A tryptophan on a loop of the target, a peptidase inhibitor family I36 protein from Streptomyces, was the landmark of this site. The starting design, a 91-residue minibinder, gathered side chains from its third and fourth helices around it. Nothing was measured at the bench: all structures and effects on binding were a model's predictions.

Target sequence: MRKLHILGIASAVLGITAFAAPAHAASYDGVCNSSSGGEICLYRDKDAQGPIYDTLYSKPSYTGTYYGTGTSINDSVTSIKNLDPDTDAMVFTNANYTGDDSMIWSGATFHDMGYGSPWMNDSISSHCFINNSACPY

Starting binder sequence: MSKLFKKVEKELNPEYRKQFIKQLKEVAKNFEKIINSNLSKKEKLKRLEDAAQTHSGKLLKIVVKAGAKVHKIQRRIKKGFKEALEEFANQ

Here is the predicted structure of the unmutated complex.
């Protein structure tokens, strides 16, 4: 139990530990949102099912885990939803936007990498939105 | 295929136009395979949408290498595929 009535520690801790709020309050919250420019959402299973990694941003290296899990997203993504209303995305088999690639249209779902891009299934390691200058398109 | 793809072809020099046309032949082959499969119409639409996204990326890569105006041509390619998907969906 937090000792709230001992605010001397909590207020010093709150003043000091009011450290940076989560850097990704609109990103990586386990919900595929169209707000704030719209997220790309990476799913372990086909048809946008199973564990999710949701982000507003291009990601040059898949070093994270699916939201609320300890399971790595690297080389495990099977379906993808792109809720950015303006910008297509590219996914890549290697980090830093290299290797084989596939496009994920703005507002669309890529339902099953195993059929649409079988060389990409369980191999995806980076993605970029095409309006990012580091994206090779 | 849509007249939009023909507009893109005309904006490419002959070397890249030939590559673009070759890729369009692969699109037609892949789409025909999916359309003629034993899958339900719903599953065919999912696979056609995935294939359209994949091929649009491959076509765009040719356009980028050719030095053409990427953003406008990307919209034409995407619209061409969306028209084809819509036609299939309405059959």
């Amino acid at each position: 139990m937090r000792k709230l009535h001992i605010l001397g520690i909590a207020s010093a801790v709150l003043g000091i530990t009011a450290f940076a709020a989560p850097a990704h309050a609109a990103s990586y919250d386990g919900v595929c949102n169209s707000s704030s420019g719209g997220e790309i959402c990476l799913y372990r299973d086909k048809d946008a099912q199973g564990p999710i990694y949701d982000t507003l941003y291009s990601k040059p290296s898949y070093t994270g885990t699916y939201y609320g899990t300890g399971t790595s997203i690297n080389d495990s993504v099977t379906s993808i939803k792109n809720l950015d209303p303006d910008t297509d995305a590219m996914v890549f088999t290697n980090a830093n936007y290299t290797g084989d690639d596939s496009m994920i249209w703005s507002g669309a779902t890529f339902h099953d990498m195993g059929y649409g891009s079988p060389w990409m299934n369980d191999s995806i390691s980076s993605h970029c939105f095409i309006n990012n200058s580091a994206c090779p398109y | 295929m849509s007249k939009l793809f023909k507009k893109v072809e005309k904006e490419l020099n002959p070397e890249y136009r030939k590559q673009f046309i070759k890729q369009l032949k692969e699109v037609a082959k892949n789409f025909e395979k999916i359309i003629n499969s034993n899958l339900s119409k719903k599953e065919k639409l999912k696979r056609l949408e995935d294939a359209a996204q994949t091929h649009s990326g491959k076509l765009l890569k040719i356009v980028v290498k050719a030095g053409a105006k990427v953003h406008k041509i990307q919209r034409r390619i995407k619209k061409g595929f969306k028209e084809a998907l819509e036609e299939f969906a309405n059959q």

That tryptophan, Trp105, lay against the binder's Ala52, Gln53 and Ser56 in helix 3, and its Lys78, Phe81, Lys82 and Leu85 in helix 4. Helix 3 also ran past the target's Phe110, His111, Tyr115, Trp119 and Tyr137, while binder lysines paired with the target's Asp47, Asp88 and Asp101. Each variant was made from, and compared with, the best design so far, called the reference.

The replacement K78M, in helix 4, was predicted to be harmful. The lysine had formed a salt bridge with the target's Asp88 while resting against Trp105. Methionine preserved the tryptophan contact but had no charge to offer the aspartate, so the missing ion pair was the likely cost. The starting design remained the reference.

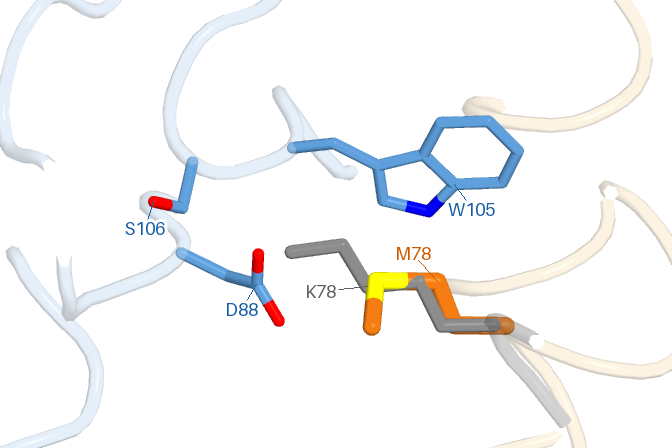
K78M is shown with the old side chain in gray, the new one in orange, and target residues Asp88, Trp105 and Ser106 in blue. These views use one predicted model apiece and draw its polar contacts as dashes; the text counts only contacts that most of the models share.

With D50L, in helix 3, computed binding went down sharply. Asp50 had sat against the target's Phe110 and His111, hydrogen bonding to the histidine and to the backbone of His111 and Asp112. Leucine touched Phe110, Tyr115 and Gly116 but could form none of those bonds. Hydrogen bonds from binder Gln53 to the target's Thr109 backbone, and from binder Thr54 to target Ser102, also disappeared. Nonpolar contact seemed a poor exchange for this polar network, and Asp50 stayed.

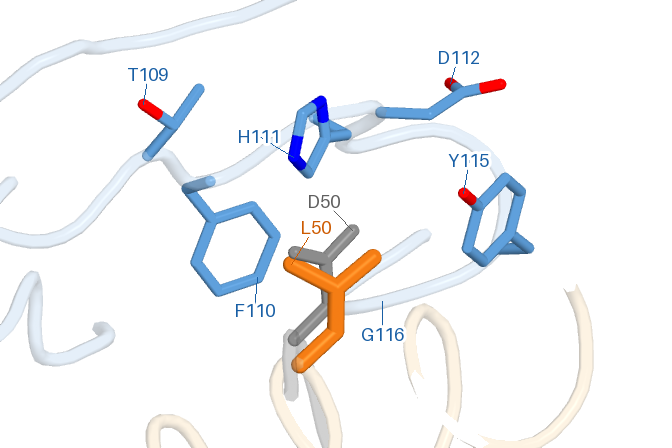
D50L is shown with target Phe110, His111, Asp112, Tyr115 and Gly116.

Predicted affinity was higher for A51K. The alanine, in helix 3, had made no lasting contact, whereas lysine reached the target's Tyr115 and Gly116, lying against both and hydrogen bonding to their backbone. Binder Ile34, in helix 2, also met Tyr115. This added hold on the target's helical segment probably outweighed the loss of the bond between binder Thr54 and target Ser102. The variant became the reference.

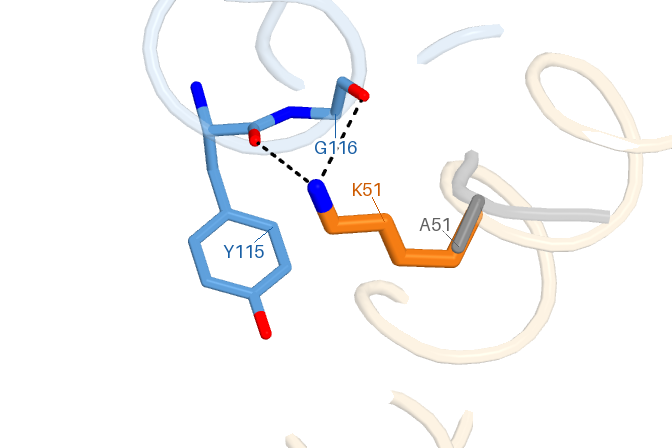
A51K appears beside target Tyr115 and Gly116.

T54V was predicted to destabilize the complex and was dropped. The helix 3 threonine had hydrogen bonded to the target's Ser117 and Gly116 backbone, and leaned on Trp119. Valine, similar in size but without a hydroxyl, touched Phe110 instead. The binder shifted, its Lys58 leaving target Trp119 and its Leu60 leaving target Tyr137, which suggested that the hydroxyl helped to position the helix.

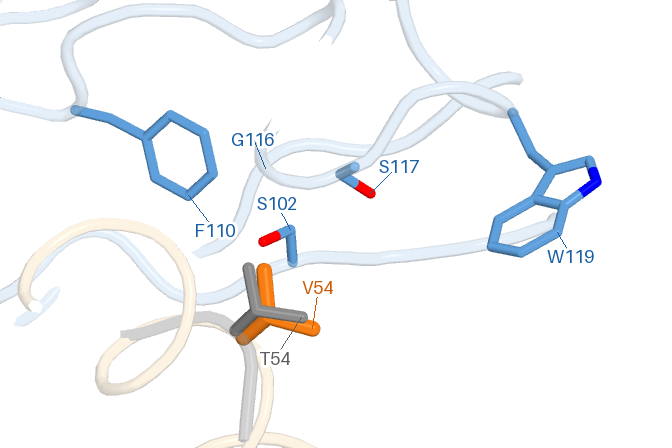
T54V is drawn with target Phe110, Gly116, Ser117 and Trp119.

Computed binding hardly moved with K58I, a turn further along helix 3. Lysine had lain against the target's Trp119, and the shorter, branched isoleucine only grazed it. That contact apparently contributed little, and the reference was unchanged.

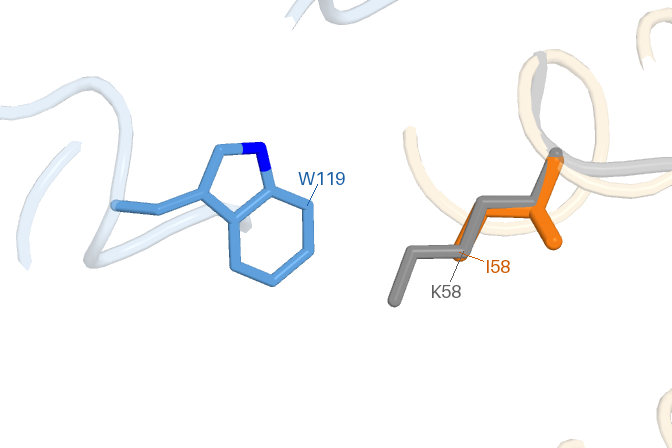
K58I is shown next to target Trp119.

The helix 4 replacement Q74K was predicted to be harmless, though it brought no gain and was not kept. Glutamine had hydrogen bonded to the target's Asp88 and touched Met103; lysine formed a salt bridge with Asp88 and touched Ile130. Binder Leu60 meanwhile parted from target Tyr137. With binder Lys78 already paired to Asp88, another positive charge there may have had little to add.

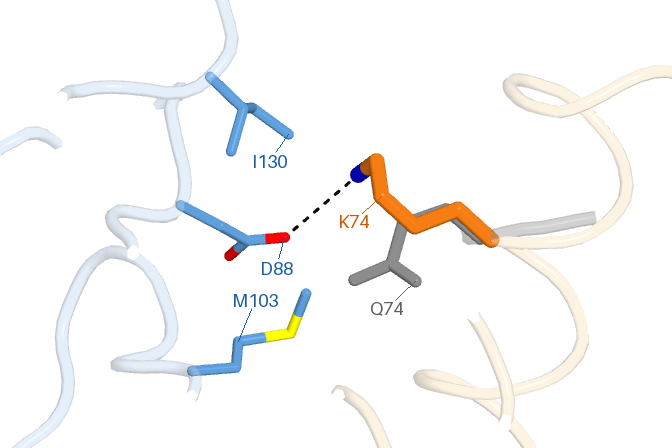
Q74K appears with target Asp88, Met103 and Ile130.

A52E was inferior by the score, so alanine stayed at this helix 3 position. Both side chains touched the target's Trp105, but with glutamate present, binder Leu85 lost its contact with that ring, while binder Glu49 gained one with target His111. These changes did not clearly explain the result. One possibility was the cost of partly shielding a carboxylate from water beside the tryptophan.

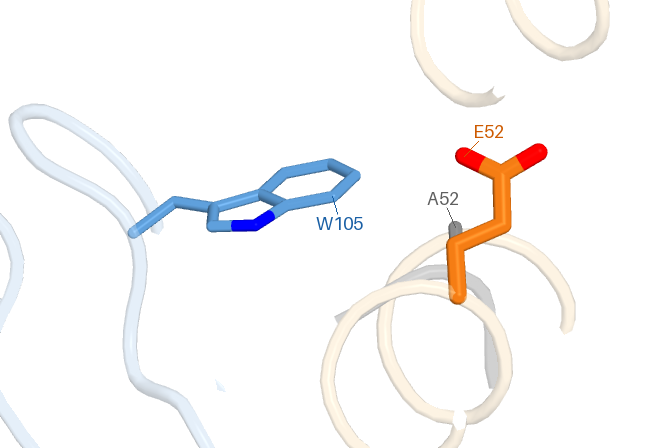
A52E is drawn beside target Trp105.

For K82R, predicted affinity was about the same, and the reference stood. Either long, positive side chain could lie against the target's Trp105 from helix 4, as might be expected of a conservative replacement. Binder Leu60 traded target Tyr137 for Met103 without evident consequence.

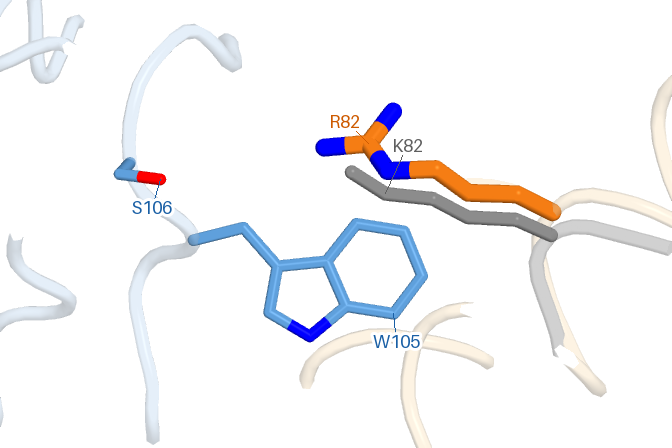
K82R is shown with target Trp105 and Ser106.

D50Y was predicted to be very harmful and was discarded. Tyrosine spread across the target's Phe110, Met113, Tyr115 and Gly116, giving up the aspartate's hydrogen bonds to His111 and Asp112. The binder settled differently: its Glu43 and Lys46 reached target Tyr115, and its Thr54 bonded to target Ser102, but its Ile34 and Lys51 no longer nestled against the Tyr115 segment. As with leucine, new contacts seemed unable to make up for the small carboxylate's bonds.

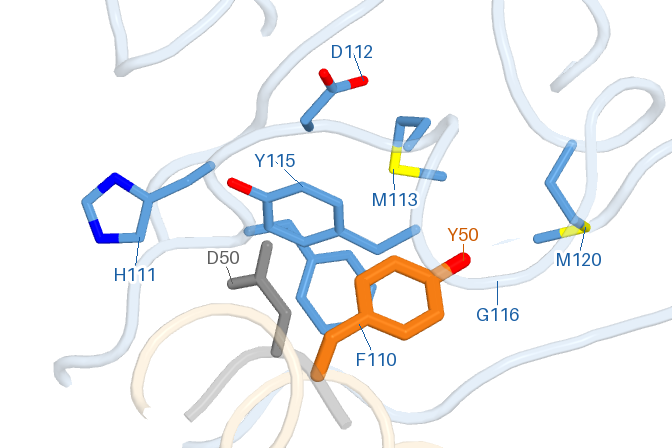
D50Y appears among target Phe110, His111, Asp112, Met113, Tyr115 and Gly116.

Computed binding went up with V70K. Valine, in helix 4, had no persistent partner, but lysine extended along the target's Tyr137 and hydrogen bonded to its backbone, while binder Leu60 lost contact with that residue. Tyr137 ends the target chain, where backbone oxygens would plausibly welcome an amino group on a long, flexible arm. This variant, carrying A51K+V70K, became the reference.

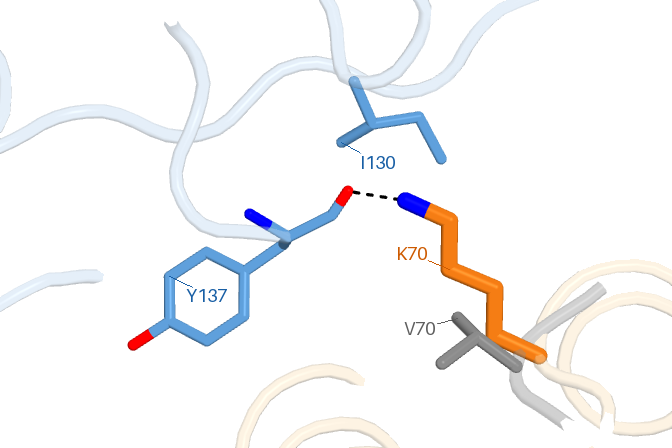
V70K is drawn with target Ile130 and Tyr137.

At the same position, K70M gave lower predicted affinity. Methionine still rested on the target's Tyr137, but the backbone hydrogen bond was gone. Taken with the valine comparison, this implied that the lysine's charged tip mattered beyond simply reaching the tyrosine. Lys70 was retained.

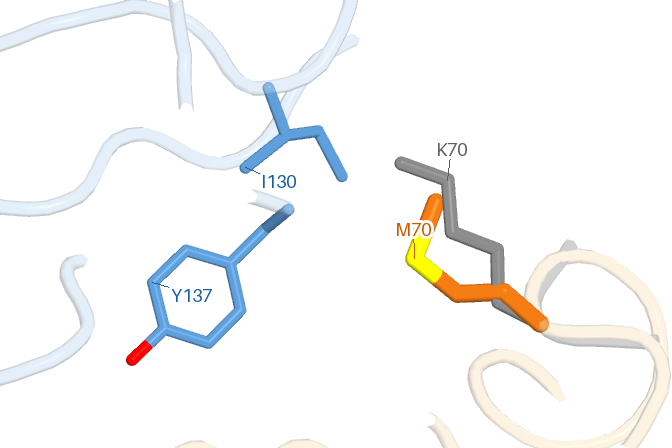
K70M is shown near target Ile130 and Tyr137.

R47Y, in helix 3, was level with the reference by the score and was not adopted. Arginine had touched the target's Tyr115, and tyrosine touched Asp112 as well. Nearby, binder Thr54 exchanged its bond to target Gly116 for one to Ser102, binder Lys58 moved from target Trp119 to the Asp101 backbone, and binder Lys51 came away from Tyr115. The gains and losses may have cancelled.

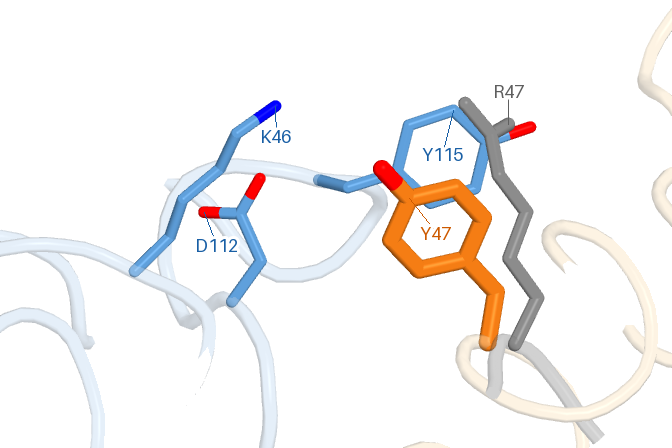
R47Y appears with the target's Lys46, Asp112 and Tyr115.

Predicted stability was essentially unchanged by K46Y, also in helix 3. Lysine had formed a salt bridge with the target's Asp47 and touched His111; tyrosine lay against both without the charge pairing. Either this salt bridge was worth little or the ring's contact compensated for it. The reference kept its lysine.

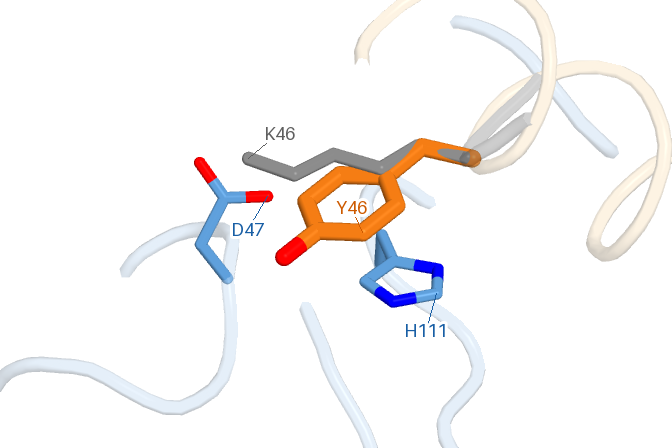
K46Y is drawn beside target Asp47 and His111.

R75K was predicted to be harmless. Neither arginine nor lysine engaged the target consistently from this helix 4 position, and the charge was conserved, so there was little reason to expect a difference. The replacement was not carried forward.

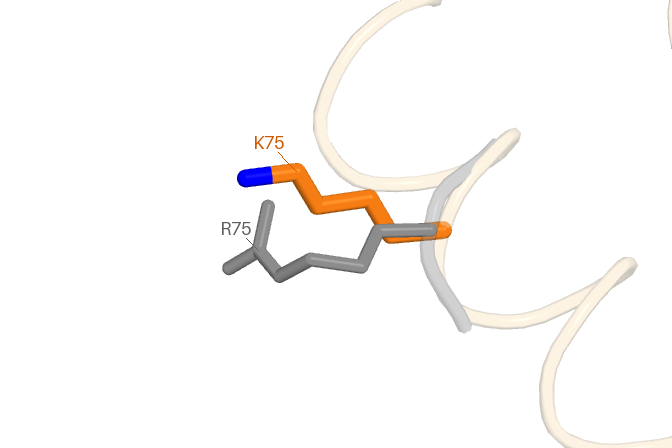
R75K is shown with no target residue near enough to draw.

With F81S, computed binding went down, and phenylalanine stayed. Both residues contacted the target's Trp105 from helix 4, so no lost partner explained the decline. A small, polar serine offers far less surface to an indole ring than phenylalanine does, however, and probably covered it less well.

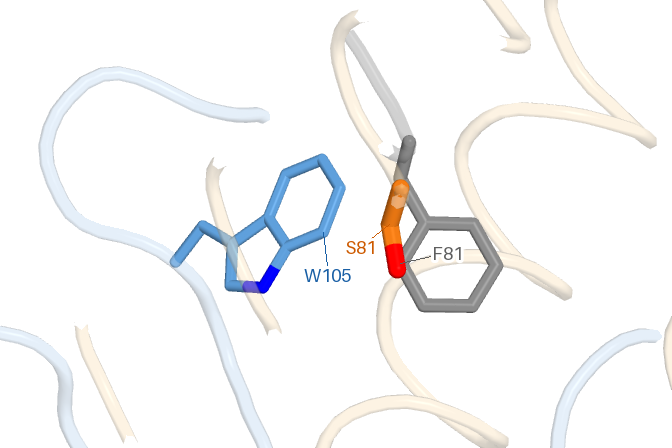
F81S appears next to target Trp105.

A52M left predicted affinity about where it was, and the reference held. Methionine touched the target's Trp105 as alanine had, and binder Leu85 lost that contact, just as with glutamate. The comparison pointed to glutamate's charge, more than its size or the lost leucine contact, as the earlier difficulty at position 52.

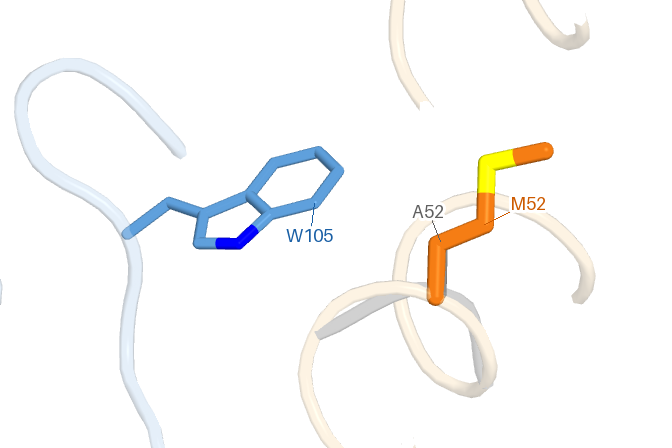
A52M is drawn alongside target Trp105.

K78R was predicted to be neutral and was not taken up. Arginine kept the salt bridge to the target's Asp88 and the contact with Trp105, though not the hydrogen bond that lysine made to Ser106 in this reference. Binder Leu60 gained contact with target Met103. Set beside the methionine variant, this suggested that position 78 needed a positive charge and could take it from either residue.

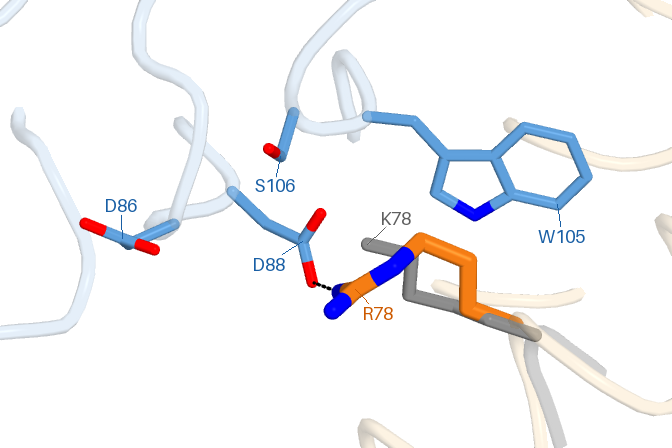
K78R is shown with target Asp86, Asp88, Trp105 and Ser106.

Q53V was predicted to destabilize the complex greatly and was rejected. From helix 3, glutamine had fitted against the target's Trp105 and Phe110 while hydrogen bonding to the backbone of Trp105 and Thr109. Valine touched both rings and Ile104, but made neither bond. Binder Ala52 and Leu85 came off Trp105, and at target Tyr137, binder Leu60 and Gln74 took over from Lys61. Glutamine's reach and amide group probably fastened the middle of the interface.

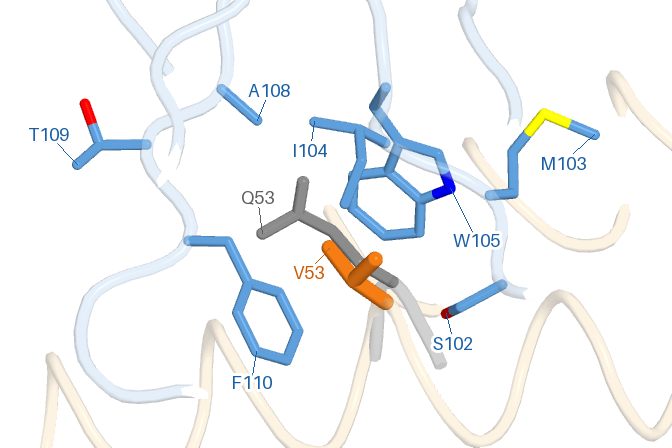
Q53V appears among target Ile104, Trp105, Thr109 and Phe110.

The best design overall was A51K+V70K. It was far superior to the starting design by the score, and its interface was predicted with confidence.

Final binder sequence: MSKLFKKVEKELNPEYRKQFIKQLKEVAKNFEKIINSNLSKKEKLKRLEDKAQTHSGKLLKIVVKAGAKKHKIQRRIKKGFKEALEEFANQ

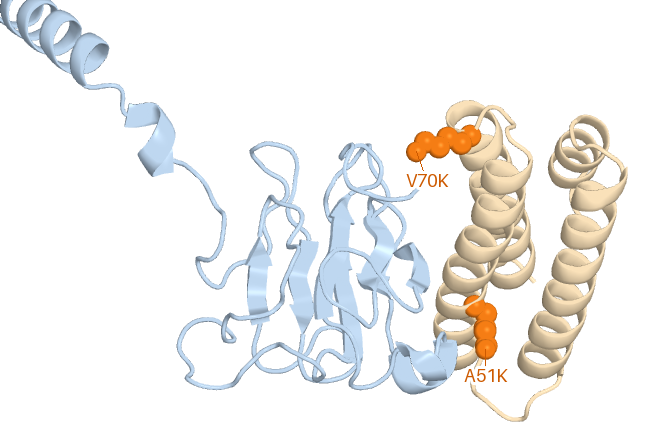
The whole final complex is shown with the target in pale blue, the binder in pale orange, and the side chains from A51K+V70K as orange spheres.

For all the aromatic residues at this site, the predictions favored a binder that hydrogen bonded to the target's backbone among the rings. Binder Asp50, bonding to target His111 and Asp112, and binder Gln53, bonding to target Trp105 and Thr109, were the most sensitive positions tested. Binder Thr54 appeared to need its hydroxyl for target Gly116 and Ser117. Lysines at binder positions 51 and 70 extended the interface to the target's Tyr115 and Tyr137, respectively, although Lys51 no longer showed its backbone hydrogen bonds in the final model.

Around the target's Trp105, the predictions favored the large nonpolar ring of binder Phe81, an uncharged residue such as alanine or methionine at 52, and lysine or arginine at 78 to pair with target Asp88. Binder positions 46, 47, 58, 74, 75 and 82 each tolerated the replacement tried. The changes to avoid, by these predictions, were a negative charge at 52, a small polar residue at 81, and hydrophobic replacements for the polar side chains at 54, 70, 78 and, above all, 50 and 53.